Designing a Minibinder for a Putative Pre-16S rRNA Nuclease

The target is a bacterial putative pre-16S rRNA nuclease.

Target sequence: MPQAQPPPPPPGHRLLALDPGERRTGVAVSDELGMFAHPRPAITASNREALARAVARLVAEEGLNEVIVGLPLSLAGEDSAQTARVRDLIALLRARLSVPVTAWDERLSTVQAGRIAGGAARRRSGDVDSAAAALILQAVLDSRAGASR

Starting binder sequence: MKRRLIRLIRRVYDRKLRRLERIAYEQYRSGELSPSEYRGAQEYLDKAKRAKRILIELVREAR

Structure prediction before any mutation:
């Protein structure tokens, strides 16, 4: 029974989660109480720098305190091109943002192998592309809140 | 797979929503929350219910 679990974030510590894809990046933000993940419109950006600028604007506009980036790789050291692109994005975000950027191993979420493939397939705009980001963020929130909640 | 994810989303969100609804109502009845504060709590919870609905729809529409 691990009672040395990480402390809950301070009040008002709001998280942003990103689920990077090739053209679209899923987005979700936590609420002020840190209880629920809320999907946001996906970011469409032509390159990594444009994406980082859009993320920086969102962090500033919504008062976000930390960015979580989903990392799609197993611990077996899978060397996929997607993993490398995500690591490069994380490095760029760390260089640009004044808030922490944390990689989150998606296998630590409550649902994995069946994660929503291609969430971008929806005909609807906006939040439909961000289901994976919201699920990642909800897993982070639940993990940091501990099992007692 | 879709049905399992939808059940998970409902379980996680509904448990928290029901708990928070109960707490907010009890605090309102006891006078710990003003009517305007209770209305704010209801609005917060309504936003969370919308997030749940959006997530379920995203899962249903995914290939």
């Amino acid at each position: 029974m691990p009672q040395a679990q990480p402390p809950p974030p301070p009040p008002g510590h709001r998280l942003l989660a990103l689920d990077p894809g090739e053209r679209r990046t899923g987005v979700a933000v936590s609420d002020e109480l840190g209880m629920f993940a809320h999907p946001r419109p996906a970011i469409t950006a032509s390159n990594r720098e444009a994406l980082a600028r859009a993320v920086a604007r969102l962090v500033a506009e919504e008062g976000l305190n930390e960015v979580i980036v989903g990392l799609p790789l197993s611990l077996a050291g899978e060397d996929s091109a997607q993993t490398a692109r995500v690591r490069d994005l994380i490095a760029l975000l760390r260089a640009r943002l004044s808030v922490p950027v944390t990689a989150w191993d998606e296998r630590l979420s409550t649902v994995q192998a069946g994660r929503i493939a291609g969430g971008a397939a929806r005909r609807r705009s906006g939040d439909v592309d961000s289901a994976a980001a919201a699920l990642i963020l909800q897993a982070v929130l639940d993990s940091r809140a501990g099992a007692s909640r | 797979m879709k049905r399992r994810l939808i059940r998970l989303i409902r379980r996680v969100y509904d448990r928290k929503l029901r708990r928070l609804e109960r707490i907010a109502y009890e605090q309102y009845r006891s006078g710990e929350l003003s009517p305007s504060e209770y209305r704010g709590a209801q609005e917060y919870l309504d936003k969370a219910k919308r997030a749940k609905r959006i997530l379920i729809e995203l899962v249903r529409e995914a290939r």

Nothing here is measured in a lab: both the structures and the effects of mutations are computed predictions.

1. The first variant changes binder Arg15 to Ala in helix 1 and Leu58 to Val in helix 2, and is predicted to bind about as well as the starting design. Position 15 has no stable contact with the target in either form. Leu58 rests against target Asp127, Val128 and Ala131, while the shorter Val exchanges Asp127 for Ala117. Either nonpolar side chain seems to suit this patch. The starting design remains the best design so far.

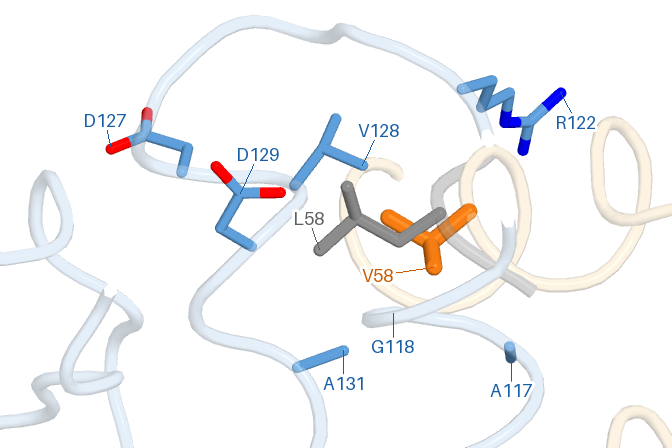
Binder Leu58 to Val near target Ala117, Asp127, Val128 and Ala131, with the old side chain gray, the new one orange and target residues blue. These views use one predicted model apiece and draw its polar contacts as dashes; some don't hold up in repeat predictions, and the text doesn't count them.

2. With Tyr44 to His and Glu61 to Asn, both in binder helix 2, predicted binding is essentially unchanged. Tyr44 hydrogen bonds to target Asp31 and lies against Asp31, Leu33 and Phe36. The smaller His ring keeps the hydrogen bond but loses target Phe36. Asn61 gives up only a glancing contact with target Arg124. Both losses appear tolerable, but neither mutation is kept.

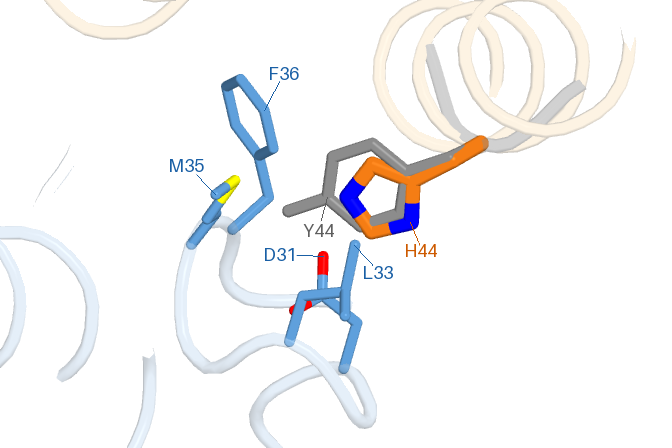
Binder Tyr44 to His beside target Asp31, Leu33, Met35 and Phe36, with the old binder overlaid on the new pose.

3. Changing binder Leu5 to Tyr in helix 1 and Ala48 to His in helix 2 gives a variant predicted to bind worse. It has no reliable modelled position on the target, so only the old contacts offer clues. Leu5 has no stable partner, whereas Ala48 sits against target Phe36. His may be too bulky for a space that suits a methyl group, though Tyr5 could also be responsible. Both are dropped.

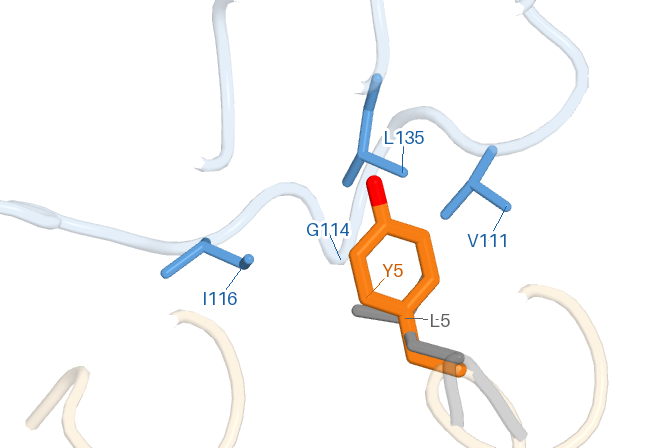
Binder Leu5 to Tyr near target Val111, Gly114, Ile116 and Leu135, overlaid on the earlier design's pose.

4. Binder Tyr44 to Phe, paired with Glu61 to Asn, leaves predicted binding about level. Lacking a hydroxyl, Phe cannot hydrogen bond to target Asp31, but it still lies against Asp31, Leu33 and Phe36 and adds Met35 as the binder shifts. Asn61 again loses the faint contact with target Arg124. The hydrogen bond therefore seems dispensable when a ring covers this surface. The starting design stays.

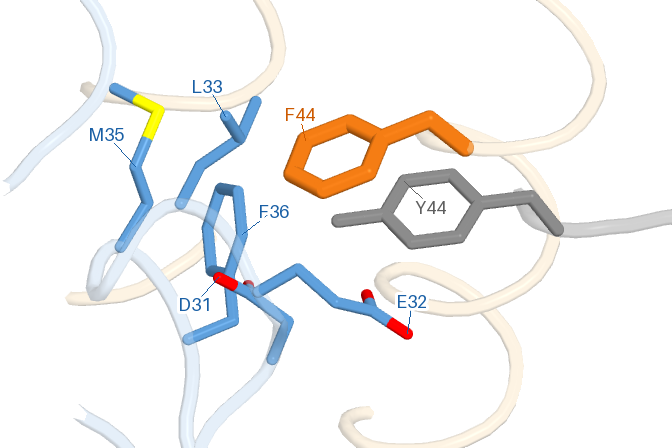
Binder Tyr44 to Phe among target Asp31, Glu32, Leu33, Met35 and Phe36.

5. This variant combines Leu5 to Met and Arg15 to Lys in binder helix 1 with Ser36 to Ala and Ile56 to Val in helix 2, and it is predicted to bind better. Only Met5 reaches the target, brushing its Val128 and Leu135. The binder also shifts, and its Leu58 loses contact with target Ala131. A flexible, nonpolar Met may suit those hydrophobic neighbors, but such light contacts do not fully explain the gain, and no mutation is isolated. All four carry forward into the new best design so far.

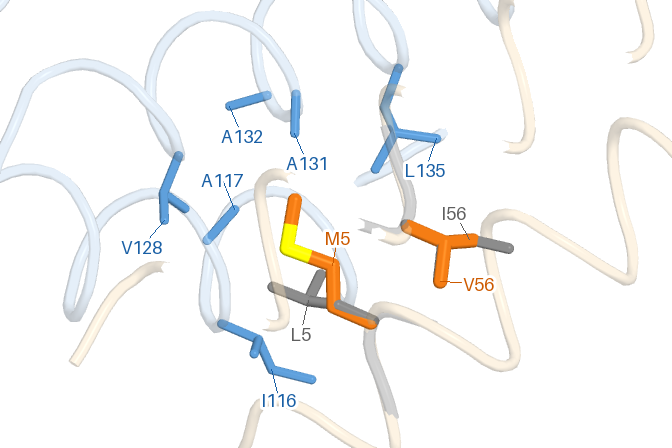
Binder Leu5 to Met and Ile56 to Val with target Val128, Ala131, Ala132 and Leu135, the old binder overlaid on the new pose.

6. Ala51 to Lys and Val59 to Glu, both in binder helix 2, make predicted binding far worse. Beforehand, Ala51 lies against target His38, and Val59 grazes target Val128 and Ala131. Afterward, the binder cannot be placed with confidence. A long Lys may crowd the first site, and Glu may put a charge beside nonpolar groups at the second. Neither is retained.

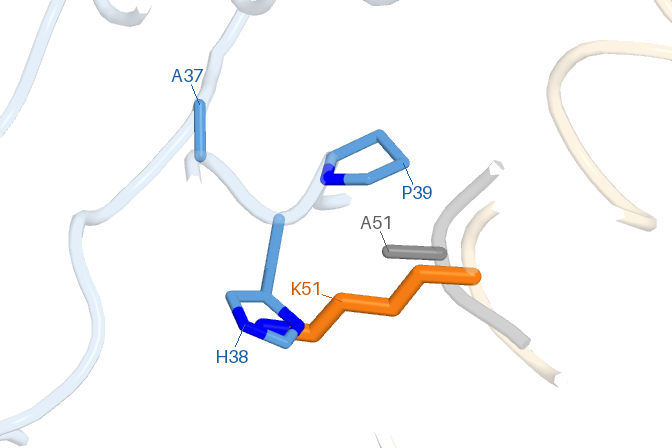
Binder Ala51 to Lys beside target Ala37, His38 and Pro39, overlaid on the earlier design's pose.

7. The variant with Leu17 to Ile in binder helix 1 and Lys47 to Arg in helix 2 is predicted to bind better. Ile17 meets target Phe36, as Leu did. Lys47 only skims target His38, whereas Arg47 pairs its positive guanidinium group with target Glu32. This salt bridge is a plausible source of the gain, although Ile17 may contribute too. Both mutations join the best design so far.

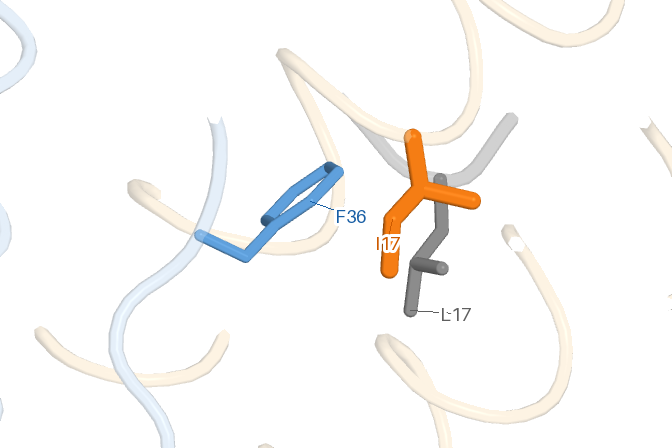
Binder Leu17 to Ile next to target Phe36.

8. Met1 to Arg at the binder's N terminus and Val59 to Thr in helix 2 lead to worse predicted binding. Arg1 loses the light touch that Met makes on target Ala117, while Thr59, like Val, just reaches target Ala131. The binder moves, and its Tyr13 no longer rests on target Gln138. Added polarity at these marginal contacts may disturb how the helices sit, but the cause is uncertain. The variant is set aside.

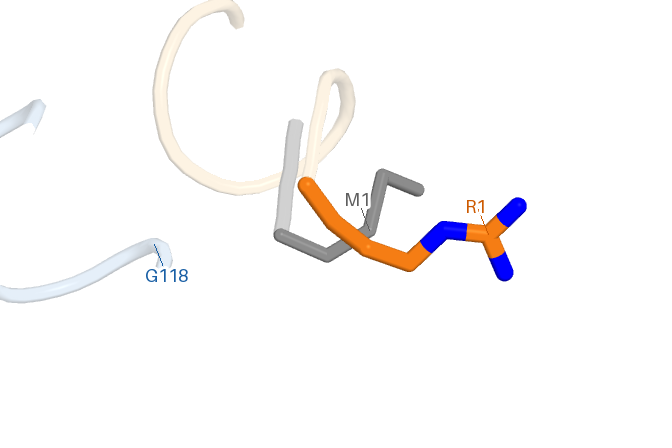
Binder Met1 to Arg near target Gly118.

9. When the binder takes Leu20 to Val in helix 1 and Val59 to Asp in helix 2, it is predicted to bind far worse. No dependable bound arrangement emerges. Leu20 normally leans on target Phe36, which the shorter Val may fail to reach. Asp59 would bring a charge near target Ala131, and Asp is also a poor helix former. Either could do the damage, and both are discarded.

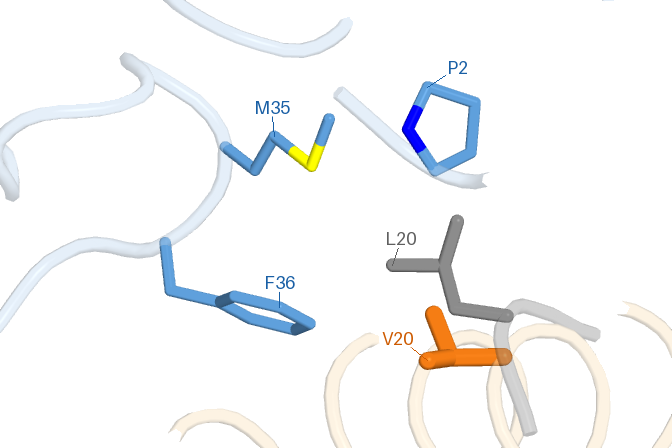
Binder Leu20 to Val near target Pro2, Met35 and Phe36, overlaid on the earlier design's pose.

10. Next come Lys16 to Met and Arg19 to Tyr in binder helix 1, with Ala51 to His and Val59 to Ile in helix 2. Predicted binding is far worse, and the new contacts cannot be assigned. Lys16 lies along target Met35 and Phe36, hydrogen bonds to the Met35 backbone and forms a salt bridge with target Asp142. A Met side chain can make neither polar interaction. His51 may also crowd target His38. Binder positions 19 and 59 have little or no contact to lose, yet cannot be cleared. None of the four is kept.

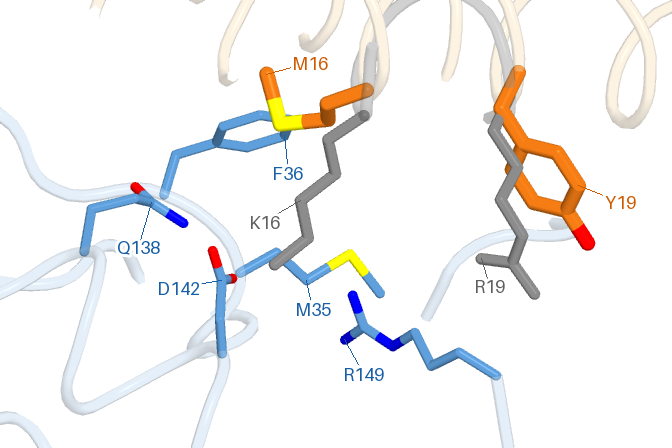
Binder Lys16 to Met and Arg19 to Tyr with target Met35, Phe36, Gln138 and Asp142, overlaid on the earlier design's pose.

11. A variant carrying Glu37 to Arg, Leu45 to Arg, Arg47 to Trp and Leu55 to Glu, all in binder helix 2, is predicted to bind far worse. Its placement on the target is unresolved. Leu55 sits among target Pro39, Ala131 and Ala134, a nonpolar setting likely to disfavor a carboxylate. Trp47 cannot keep the salt bridge to target Glu32, and Arg45 puts a charge where Leu brushes target Phe36. Glu37 has no stable contact. With several plausible causes, blame cannot be divided, and the best design so far stands.

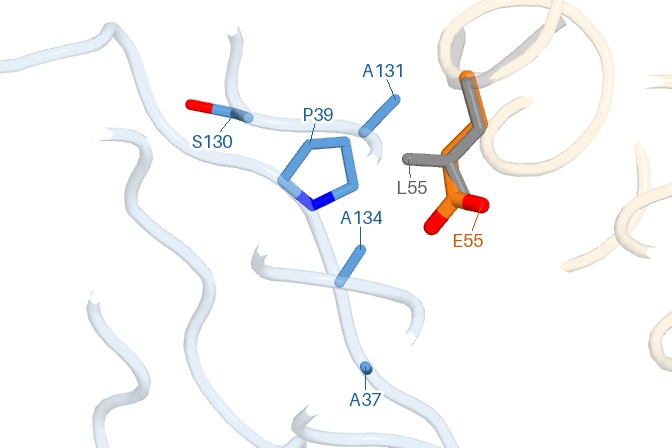
Binder Leu55 to Glu near target Pro39, Ser130, Ala131 and Ala134, overlaid on the earlier design's pose.

12. Binder Arg47 to Lys and Leu55 to Val make little difference to predicted binding. Lys47 loses the salt bridge to target Glu32, and Val55 keeps target Pro39 and Ala131 but loses Ala134. Binder Met5 and Tyr13 also stop packing against target Leu135 and Gln138, respectively. These losses do not explain a level result: perhaps they matter little, or perhaps a smaller residue at 55 offsets them. The mutations are not adopted.

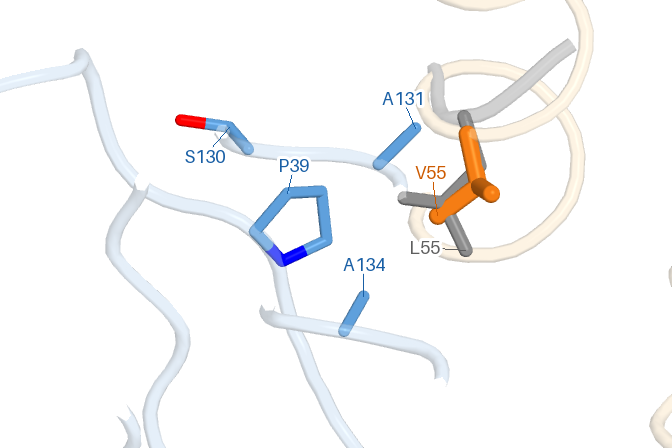
Binder Leu55 to Val facing target Pro39, Ser130, Ala131 and Ala134.

13. Together, Arg4 to Leu and Met5 to Leu in binder helix 1 and Ala51 to Ser and Leu55 to Phe in helix 2 give far worse predicted binding. The modelled complex is too uncertain to read. In the best design so far, Arg4 has no stable partner, Met5 meets target Leu135 and Ala51 meets target His38. Phe55 may be too large for the space beside target Pro39, Ala131 and Ala134, while Ser51 adds polarity and favors a helix less than Ala does. All four are rejected.

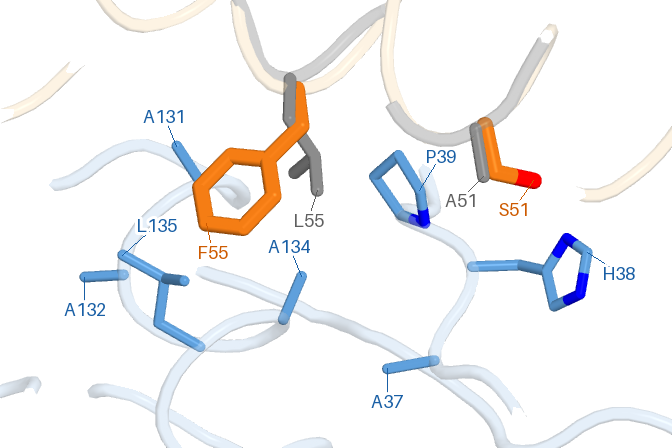
Binder Leu55 to Phe and Ala51 to Ser with target His38, Pro39, Ala131 and Ala134, overlaid on the earlier design's pose.

14. With Arg19 to Tyr and Leu58 to Asn, the binder is predicted to bind much as before. Position 19 stays free of stable contacts. Asn58 gives up the contact that Leu makes with target Ala131, and the binder shifts, so that contact appears nonessential here. The tolerance of Tyr19 also suggests that the loss in variant 10 comes from its other mutations. Nothing is carried forward.

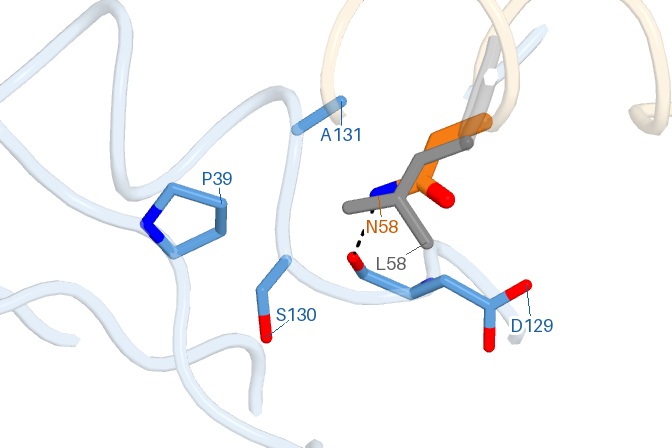
Binder Leu58 to Asn near target Pro39, Asp129, Ser130 and Ala131.

15. Ala36 to Arg and Leu55 to Ala, both in binder helix 2, yield a variant predicted to bind far better. Position 36 makes no stable contact before or after. Where Leu55 presses against target Pro39, Ala131 and Ala134, Ala only grazes the first two. In helix 1, Met5 moves from target Leu135 to Ala132, Leu8 gains target Leu135, and Tyr13 loses its packing against target Gln138. Removing bulk may let the helices settle more favorably, an idea compatible with the Val and Phe variants at 55, though Arg36 could also contribute. This becomes the best design so far.

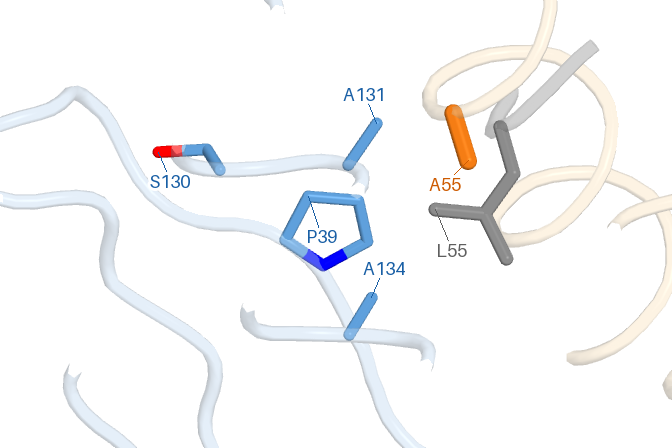
Binder Leu55 to Ala facing target Pro39, Ser130, Ala131 and Ala134.

16. This variant changes Leu8 to Glu and Ile17 to Met in binder helix 1, Leu58 to His in helix 2 and Ala62 to Asn in the C-terminal loop. It is predicted to bind far worse. Glu8 stays against target Thr110 and gains a hydrogen bond to it, but loses target Leu135. Leu58 contacts target Pro39, Asp127, Ser130 and Ala131, of which His keeps only Ser130. Position 62 trades target Val128 for Asp127. Met17 holds on to target Phe36, but binder Leu45 lets go of it. The new hydrogen bond probably cannot repay so much lost nonpolar packing, and the mutations are dropped.

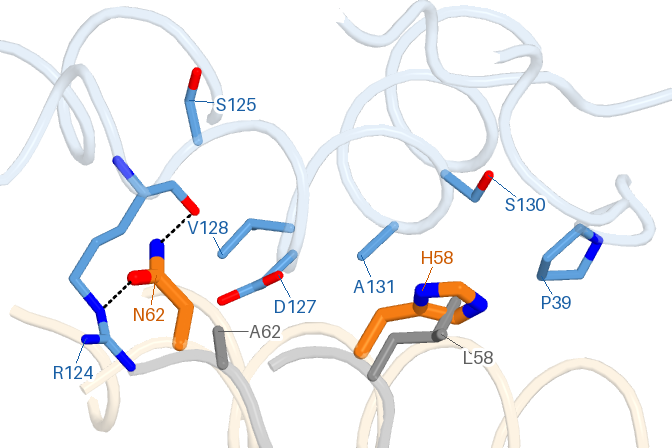
Binder Leu58 to His and Ala62 to Asn with target Pro39, Asp127, Val128, Ser130 and Ala131.

The best design overall is variant 15, which has a confidently modelled interface and is predicted to bind far better than the starting design. Relative to the start, it carries Leu5 to Met, Arg15 to Lys, Leu17 to Ile, Ser36 to Arg, Lys47 to Arg, Leu55 to Ala and Ile56 to Val.

Final binder sequence: MKRRMIRLIRRVYDKKIRRLERIAYEQYRSGELSPREYRGAQEYLDRAKRAKRIAVELVREAR

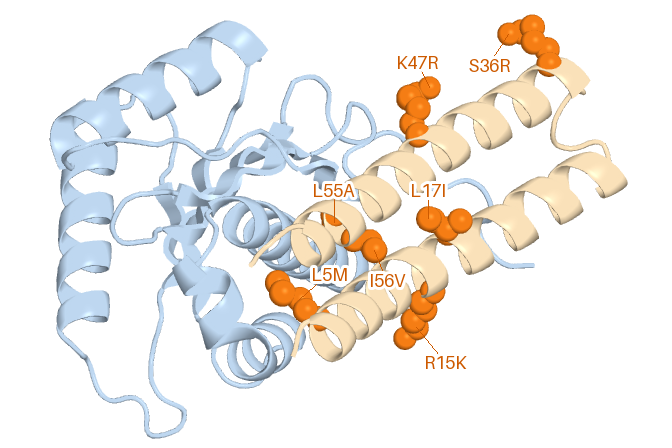
The whole final complex, with the target pale blue, the binder pale orange and side chains that differ from the start as orange spheres.

The predictions favor a binder that covers two largely nonpolar areas of this target. One centers on target Phe36, which is surrounded by binder Tyr13, Lys16, Ile17, Leu20, Tyr44, Leu45 and Ala48. The other is the target helix running through Val128, Ala131, Ala132 and Leu135, met by nonpolar binder Met5, Leu8, Ile9, Leu58 and Ala62. Polar links complete the interface: binder Tyr13 bonds to the backbone of target Ala37, Lys16 engages target Met35 and Asp142, and Arg47 pairs with target Glu32, although that last bridge may be dispensable. Binder position 44 accepts a Tyr, Phe or His ring, and position 58 tolerates Val or Asn in earlier designs.

Along binder helix 2, the predictions favor small side chains, with Ala at 48, 51 and 55 facing target Phe36, His38 and Pro39, and Ile54 alongside on Pro39. Because every variant combines mutations, the cautions are inferences. They argue against bulky or polar residues at those three Ala positions, negative charge at binder positions 8, 55 and 59, shortening Leu20, and removing the charge of Lys16.